# Fitting an antibody to YhbY

Let's begin with an arginine. It sits in a loop just past a helix of YhbY, a gammaproteobacterial RNA-binding protein involved in ribosome assembly, and our antibody's variable domains gather around it. Every structure and binding effect you'll meet comes from computer prediction, with nothing measured.

Our target: MELSERQKRYLRALGHRLQPVVRLGAAGASEAVVQELDRALAHHELLKVKVRAADRRQRDALLARLCEATGAALVLRIGHTALLYRPRPEDPRIKLPPP

Our starting antibody: VH: EVQLVESGGGLVQPGGSLRLSCAASGFTIGDYWIHWVRQAPGKGLEWVASIQHDYGVTYYADSVKGRFTISADTSKNTAYLQMNSLRAEDTAVYYCARDAKGVGIGPVMDYWGQGTLVTVSS VL: DIQMTQSPSSLSASVGDRVTITCRASQSIDDDLAWYQQKPGKAPKLLIYSASTLQSGVPSRFSGSRSGTDFTLTISSLQPEDFATYYCQQSYRISSTFGEGTKVEIK

In silico complex, binder last:
């Protein structure tokens, strides 16, 4: 999904208060990890993941695969933490500002 | 030691303005969401406004949108609530509060100031 | 808006009593509910967040629970310092709302 820079800034501000709810790395982008992330996104819409990877390239590749598999947007990536967003199709918890 | 101290309350006529201050110590104000919550005399709590200064993001309750402005000055470690076009129903004790981290996307206030009274009366 | 209906509005109890306060959300809010205590002339104090997680420094006689959209604050053995007004608050949406409060008074 496409987010404007205003919308991303808004989501980053909300995400600032969050702690990671999913840890990634040991199993990579397995079907079990994808399913766990999908359920977490359905409940939270906006969540942090903790990513254990050997380097930035591996981290970024893992995040790209997981976002593709779940339909989530990558909002922020700092160190071992990433902020992911996927709104509910109806009555989303998060009301985004206009683009 | 985390502390929040409100100031700037007082008596004002309808249509008037006041600016409330919330001086923070024991933490850096830009690292947290800061909230204003008010309580009319003998009534319950009502969320008013929130800011995350470092991200430049603010929120307002519908009852104050367009009249109140929340802001912060990180060099003074202080948040502000500019209240314009005041009405009698804005009469309340105004609290500032720090948001708890790691809880969720909605506000949870783990530290509160002692409040400052705003009275709007002719 | 998510409305929080709190009951009872007041109650009288004796030291040592088990006290139960309820809060009902107008829609599902998951576990995103906090409880606050407020004594006269003082600011509110966070007791419980995420429905059942006790804030640091809060006595273990306080507990919270959830059944669907019904949330309960329990004080297992009321102490003299527990006479106060208690508020629930939904933290599910950014535009947060509070219950009307429950005043706990000495009998």
């Amino acid at each position: 999904m496409e987010l404007s820079e205003r919308q991303k800034r808004y989501l980053r501000a909300l995400g600032h208060r969050l702690q990671p709810v999913v840890r990634l790395g040991a199993a990579g982008a397995s079907e079990a990890v994808v399913q766990e992330l999908d359920r977490a996104l359905a409940h939270h819409e906006l969540l942090k993941v903790k990513v254990r990877a050997a380097d930035r390239r591996q981290r970024d590749a893992l995040l790209a695969r997981l976002c593709e598999a779940t339909g989530a947007a990558l909002v922020l990536r700092i160190g071992h933490t990433a902020l992911l967003y996927r709104p509910r199709p109806e009555d989303p918890r998060i009301k985004l500002p206009p683009p | 030691e985390v502390q929040l101290v409100e100031s700037g309350g007082g008596l004002v006529q309808p249509g008037g303005s006041l600016r409330l201050s919330c001086a923070a110590s024991g933490f850096t104000i830009g690292d947290y969401w800061i909230h204003w919550v008010r309580q009319a005399p003998g009534k319950g709590l009502e969320w008013v406004a929130s800011i995350q200064h470092d991200y430049g993001v603010t929120y307002y309750a519908d009852s104050v949108k367009g009249r109140f402005t929340i802001s912060a000055d990180t060099s003074k470690n202080t948040a502000y609530l500019q209240m314009n076009s005041l009405r009698a129903e804005d009469t309340a004790v105004y609290y500032c509060a720090r948001d708890a981290k790691g809880v969720g996307i909605g506000p949870v206030m783990d530290y509160w100031g002692q409040g400052t009274l705003v009275t709007v009366s002719s | 808006d998510i409305q929080m209906t709190q009951s009872p509005s007041s109650l009288s109890a004796s030291v040592g009593d088990r006290v139960t306060i309820t809060c009902r959300a107008s829609q599902s809010i998951d576990d995103d509910l906090a409880w606050y205590q407020q004594k006269p002339g003082k600011a509110p104090k966070l007791l419980i967040y995420s429905a059942s997680t006790l804030q640091s420094g809060v006595p273990s006689r306080f507990s919270g629970s959830r059944s669907g959209t019904d949330f309960t604050l329990t004080i297992s053995s009321l102490q003299p310092e527990d006479f106060a007004t208690y508020y629930c608050q939904q933290s599910y949406r950014i535009s947060s709302t509070f219950g009307e409060g429950t005043k706990v008074e000495i009998k």

Numbering runs sequentially along each chain, so our arginine is target R17. It starts in a salt bridge with heavy-chain D99, while heavy-chain W33, Y55, V57 and Y59 cover the preceding helix. The light chain engages target R93. We'll call the best design so far the template, and build each new design on it.

## 1. Light-chain I94Q

Set I94Q against the starting template, and the predicted binding advantage goes to the variant. In CDR-L3, isoleucine rests on target L14, whereas glutamine only grazes L14 and Y10. Elsewhere, heavy-chain Q52 meets target A13, and heavy-chain G106 loses a backbone hydrogen bond to target R17. Perhaps this spot suits a polar side chain. We keep it.

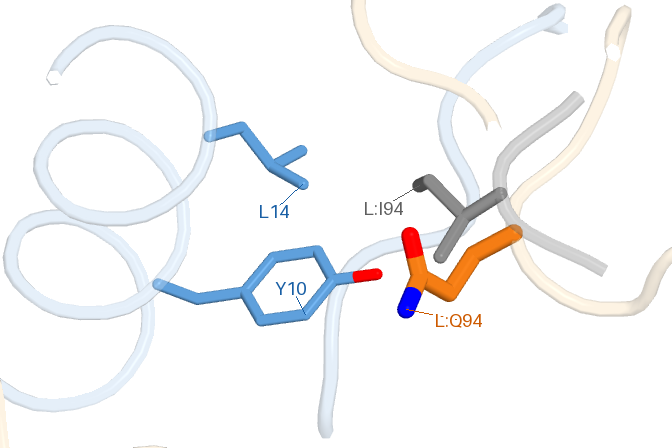
Light-chain I94Q beside target Y10 and L14, with the old side chain gray, the new one orange and target residues blue. Here and below, any dashes link polar atoms that lie close in one sampled model; the description keeps to bonds found in a majority of the models.

## 2. Light-chain D30N + S91I

This pair is expected to leave the antibody far less able to bind. In the template, light-chain D30 touches target H43 and pairs with R88, while light-chain S91 skims target R93. The variant has no reliable pose, so lost charge and added bulk are only suspects. We drop both mutations.

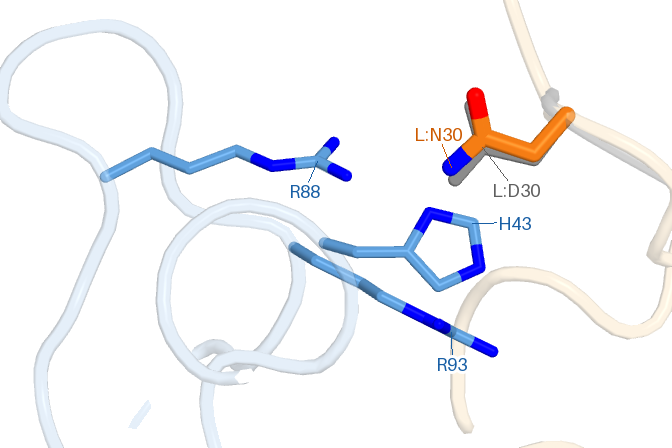
Light-chain D30N laid onto the template's pose, near target H43, R88 and R93.

## 3. Heavy-chain W33F + G102Y

Relative to the template, these make the modelled interaction neither stronger nor weaker. Phenylalanine still covers target A13, L14 and R17, but cannot offer tryptophan's hydrogen bond to the A13 backbone. The tyrosine in CDR-H3 lies along target R17, L18 and Q19. Gains and losses may cancel, and the template stays.

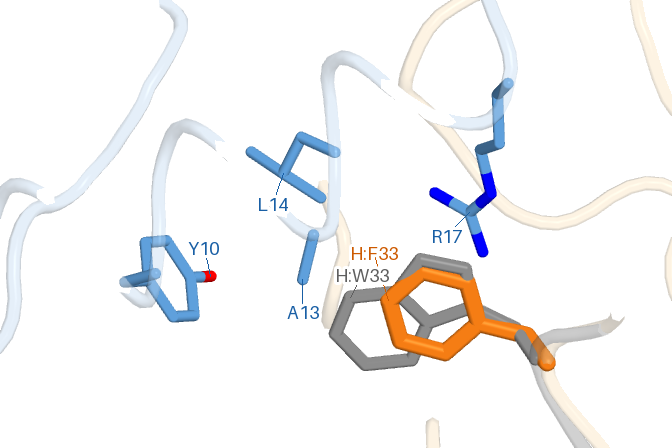
Heavy-chain W33F with target Y10, A13, L14 and R17.

## 4. Heavy-chain G102S + light-chain Q94L

Here we have a variant predicted to associate much less readily than the template. Both original residues touch the target only lightly, and no trustworthy pose emerges, so contacts cannot tell us why. Neither mutation is kept.

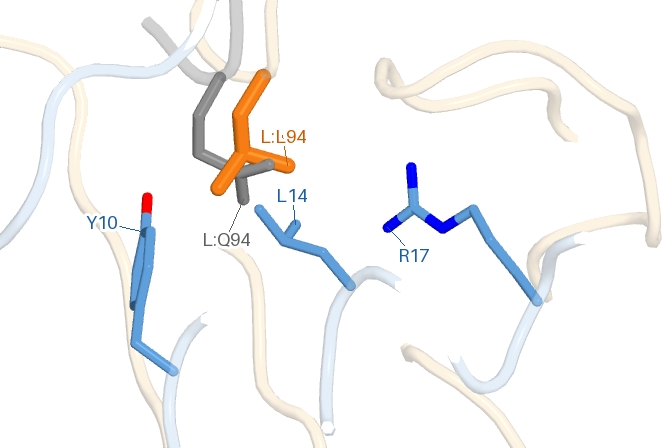
Light-chain Q94L with target Y10, L14 and R17.

## 5. Light-chain D32K + Y92D

In the prediction, this pair seems to leave complex formation unaffected. Lysine gives up the salt bridge from light-chain D32 to target R93, but the new aspartate forms its own with that arginine. The negative charge has apparently just changed loops. We stay with the template.

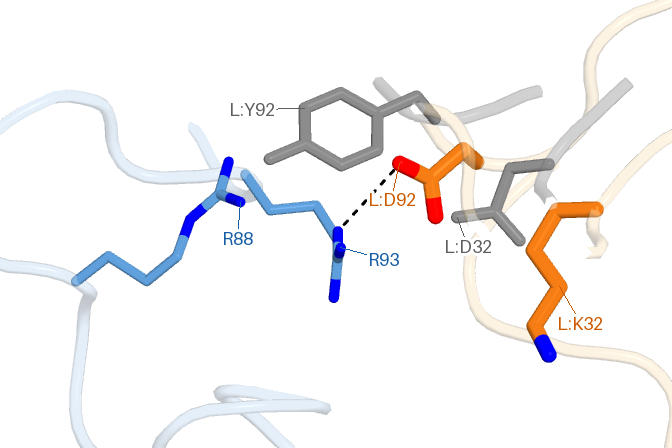
Light-chain D32K + Y92D with target R88 and R93.

## 6. Light-chain Y92R

Between Y92R and the template, the computed advantage lies with the template, which we retain. Tyrosine hydrogen-bonds to target R88 and leans on R93. Its replacement brings a positive charge close to both arginines, so repulsion is the likely cost.

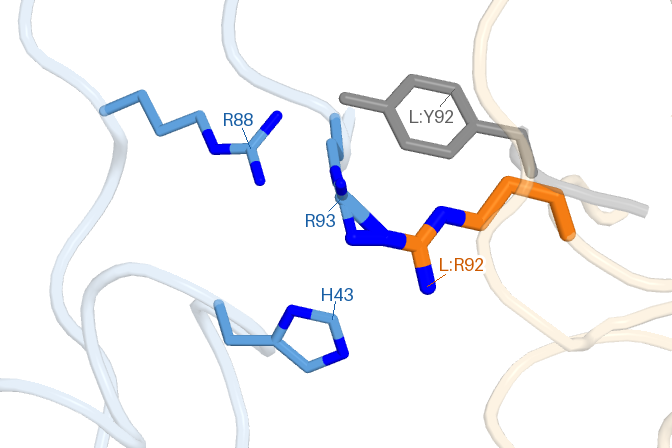
Light-chain Y92R with target H43, R88 and R93.

## 7. Heavy-chain Q52M

Q52M is predicted to leave our antibody better able to bind. From CDR-H2, glutamine touches target A13, while methionine reaches H16 as well. A flexible, nonpolar side chain plausibly fits this helix face more snugly. It joins the template.

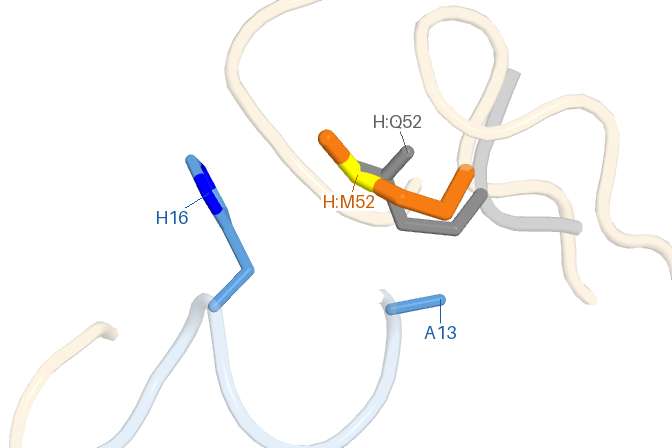
Heavy-chain Q52M with target A13 and H16.

## 8. Heavy-chain A100Y

A100Y makes the computed interaction far weaker. The alanine, in CDR-H3, just brushes target R17, and the variant cannot be placed with confidence. A large ring might disrupt the loop, but that's a guess. Alanine stays.

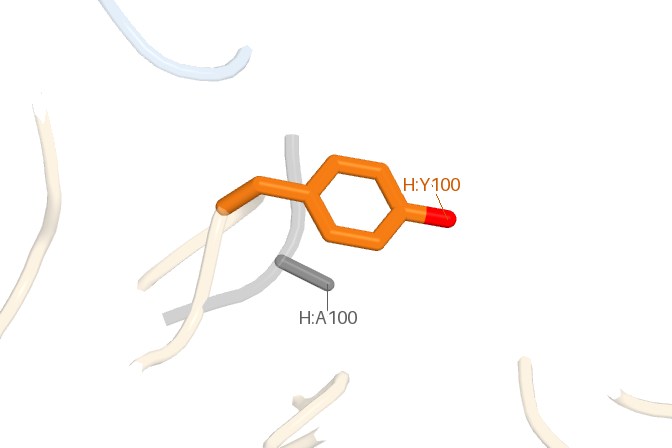
Heavy-chain A100Y laid onto the template's pose, with no target residue close enough to draw.

## 9. Light-chain Y92G + Q94E

This variant is expected to associate far less readily. Glycine abandons tyrosine's hold on target R88 and R93. Glutamate bonds to target Y10, whereas the template's glutamine now bonds to R17. The pose shifts too, costing heavy-chain Y55 and V57 some helix contacts. We can't divide the blame, and we discard both.

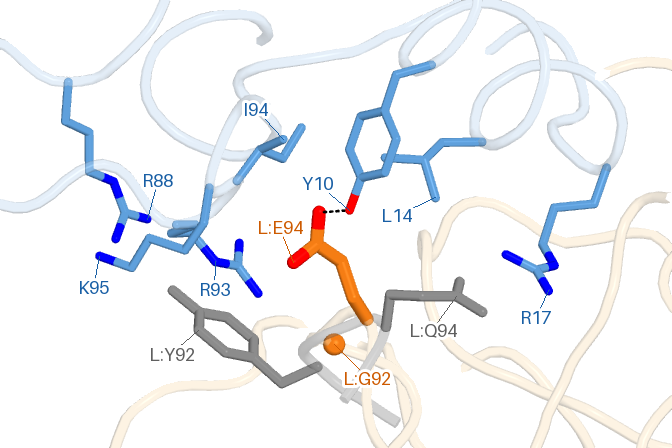
Light-chain Y92G + Q94E with target residues including Y10, R17, R88 and R93.

## 10. Heavy-chain H35F

H35F seems to leave modelled complex formation about where it was. Histidine scarcely reaches target R17, and phenylalanine makes no lasting contact. Yet R17 changes partners, leaving heavy-chain W33 and D99 for Y32 and K101. That looks like an even trade, so the template stands.

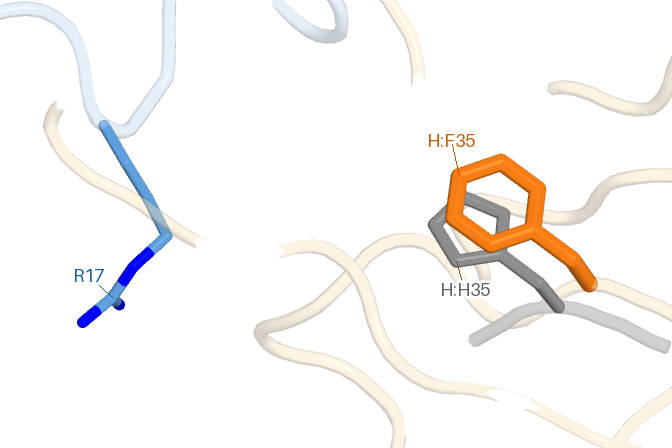
Heavy-chain H35F with target R17.

## 11. Heavy-chain Y59V + light-chain D30G

Compare this pair with the template, and the variant has a large predicted advantage. Now, valine retains little of tyrosine's contact with target Y10, and glycine removes a salt bridge, made in this template with target R93. The contacts don't explain the gain, and we can't credit either mutation alone. Both go forward.

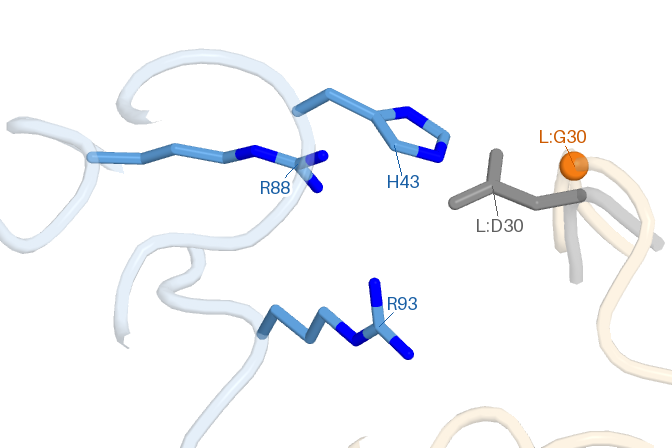
Light-chain D30G with target H43, R88 and R93.

## 12. Heavy-chain V57E

V57E is computed to leave the antibody much less able to bind. Valine sits against target R9, Y10 and A13. Glutamate keeps the last two contacts and forms salt bridges with target R6 and R9. That sounds attractive, but stripping water from a charge against this helix may cost more than the bridges repay. We keep valine.

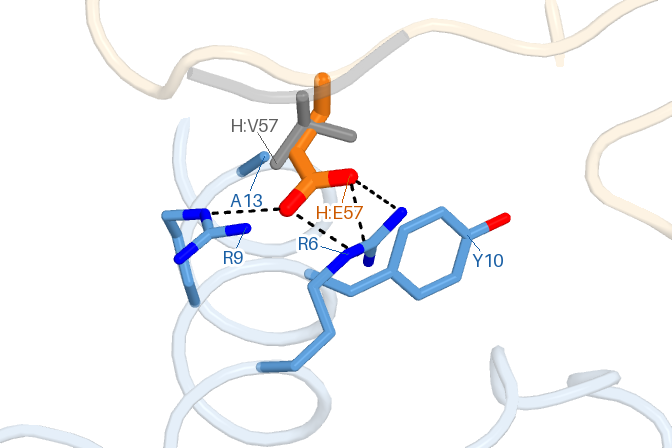
Heavy-chain V57E with target R6, R9, Y10 and A13.

## 13. Light-chain Q94L

On its own, Q94L makes the predicted interaction weaker. Both side chains contact target L14, but only glutamine can hydrogen-bond to R17. Glutamine has now outdone both isoleucine and leucine, suggesting that its polar tip is useful here. It stays.

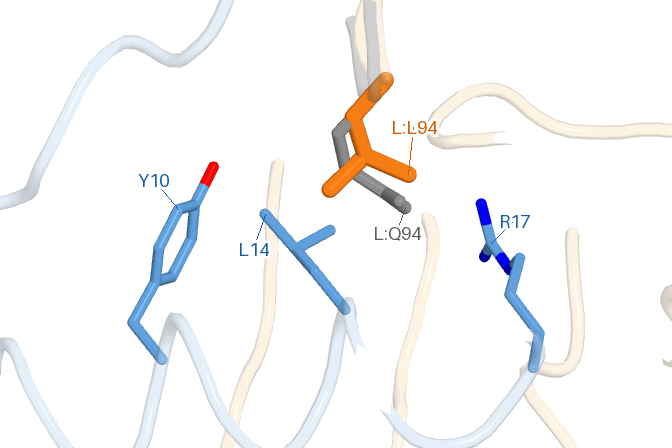
Light-chain Q94L beside target Y10, L14 and R17.

## 14. Heavy-chain G104W + light-chain S96L

As modelled, this pair seems to favor complex formation. Where glycine hardly reaches target R17 and L18, tryptophan spreads across V21, A40, H44 and L47. Meanwhile, target R17 moves from heavy-chain W33 and D99 to D31 and Y32. Light-chain position 96 has no stable target contact either way. Covering that largely nonpolar patch is a tempting explanation, though leucine could help indirectly. We adopt both.

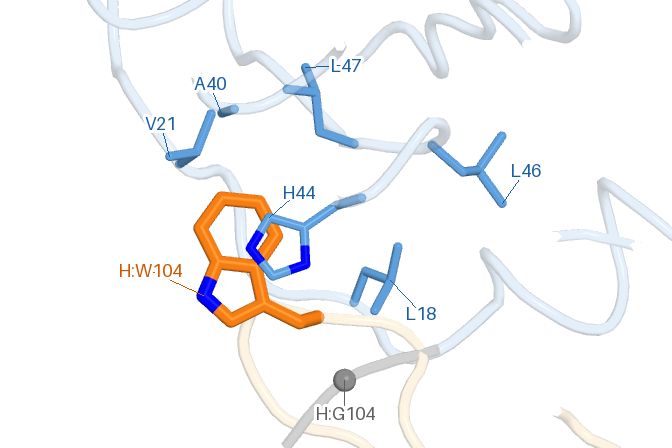
Heavy-chain G104W with target residues including V21, A40, H44 and L47.

## 15. Heavy-chain I105M + light-chain Y92F

Against this pair, the template holds a large predicted advantage and remains in place. Isoleucine nestles among target L14, L18, L46, R93 and I94, and methionine loses L14. Phenylalanine keeps target R93 but exchanges H43 for R88. Heavy-chain W104 also slips off target A40, so these modest mutations may unsettle their neighbors.

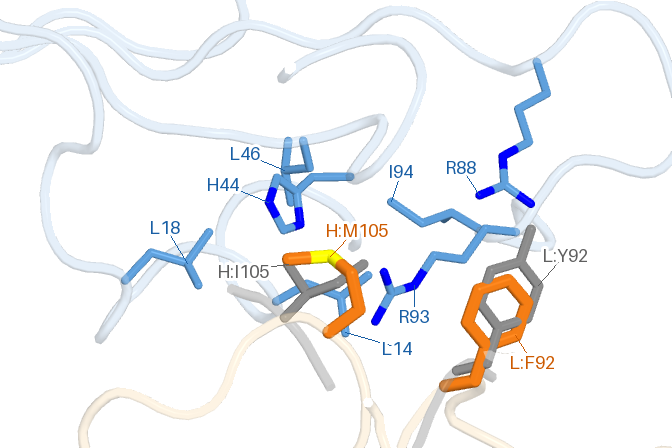
Heavy-chain I105M + light-chain Y92F with target residues including L14, L18, L46, R88 and R93.

## 16. Light-chain Y92F

Y92F alone is expected to leave the antibody just as able to bind. The ring still meets target H43 and R93, and the backbone hydrogen bond survives, so the hydroxyl looks dispensable. That points to heavy-chain I105M, alone or in combination, as the previous design's problem. The template is unchanged.

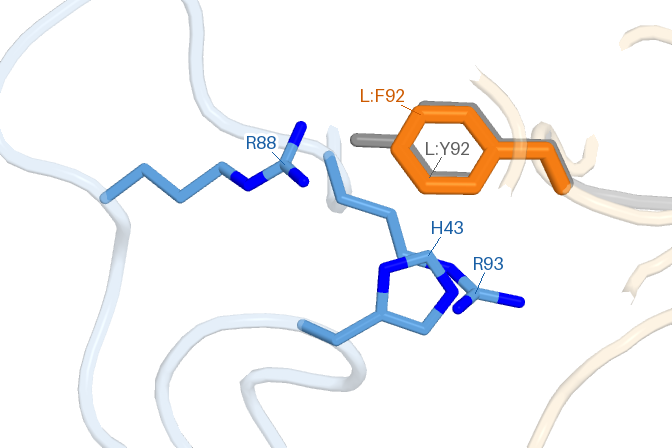
Light-chain Y92F with target H43, R88 and R93.

## 17. Heavy-chain K101V + light-chain Y92D

Together, these make the modelled interaction far weaker. Valine preserves lysine's contact with target R17, but aspartate loses H43 and only skims R93. Heavy-chain G102 and W104 also lose contacts. Unlike in design 5, light-chain D32 is still present, so a second acid may add little to offset the missing ring. Valine could contribute too, and we take neither.

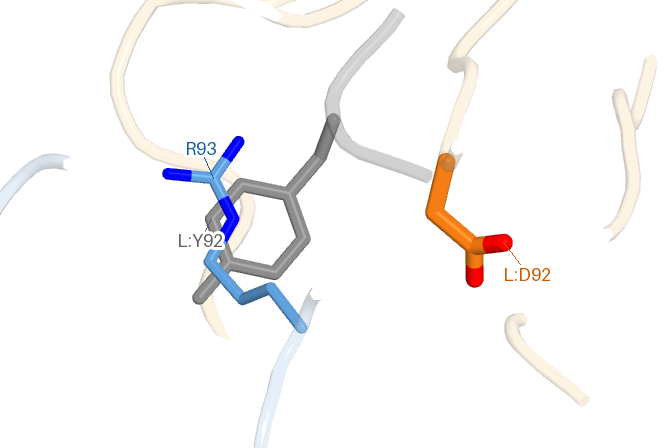
Light-chain Y92D near target R93, with the template laid onto the new pose.

## What YhbY asks of a binder

Our best is design 14, predicted to bind far better than the start. It carries heavy-chain Q52M + Y59V + G104W and light-chain D30G + I94Q + S96L.

Its sequence: VH: EVQLVESGGGLVQPGGSLRLSCAASGFTIGDYWIHWVRQAPGKGLEWVASIMHDYGVTVYADSVKGRFTISADTSKNTAYLQMNSLRAEDTAVYYCARDAKGVWIGPVMDYWGQGTLVTVSS VL: DIQMTQSPSSLSASVGDRVTITCRASQSIGDDLAWYQQKPGKAPKLLIYSASTLQSGVPSRFSGSRSGTDFTLTISSLQPEDFATYYCQQSYRQSLTFGEGTKVEIK

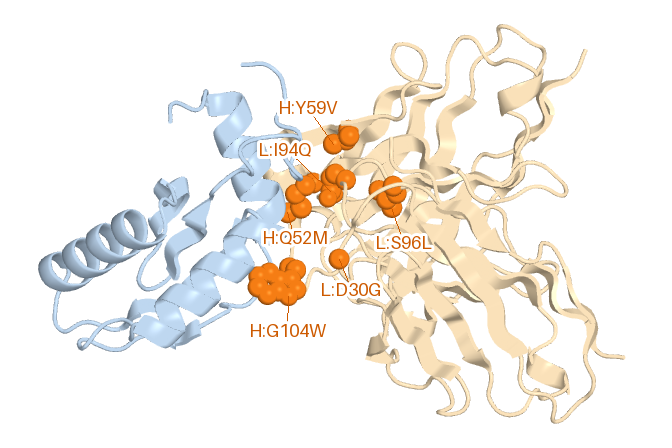
The final complex, with the target pale blue, the antibody pale orange and side chains that differ from the start as orange spheres.

So what do the predictions favor? Along the target helix from R9 to H16, they favor aromatic and nonpolar side chains: heavy-chain W33, M52, Y55 and V57. Target R17 takes an acidic partner and hydrogen bonds, finally from heavy-chain D31 and Y32. The target's nonpolar surface around L18, V21, L46 and L47 suits a broad ring at heavy-chain 104 and branched isoleucine at 105.

On the light chain, they favor an acid near target R93, supplied by D32, with an aromatic ring at 92 and glutamine at 94. Smaller residues at heavy-chain 59 and light-chain 30 do well, though we know them only as a pair, just as we know heavy-chain W104 only alongside light-chain L96.

They discourage positive charge at light-chain 92, negative charge at heavy-chain 57 and bulk at heavy-chain 100. Even on a site this rich in arginine, an extra salt bridge is no guarantee of better predicted binding.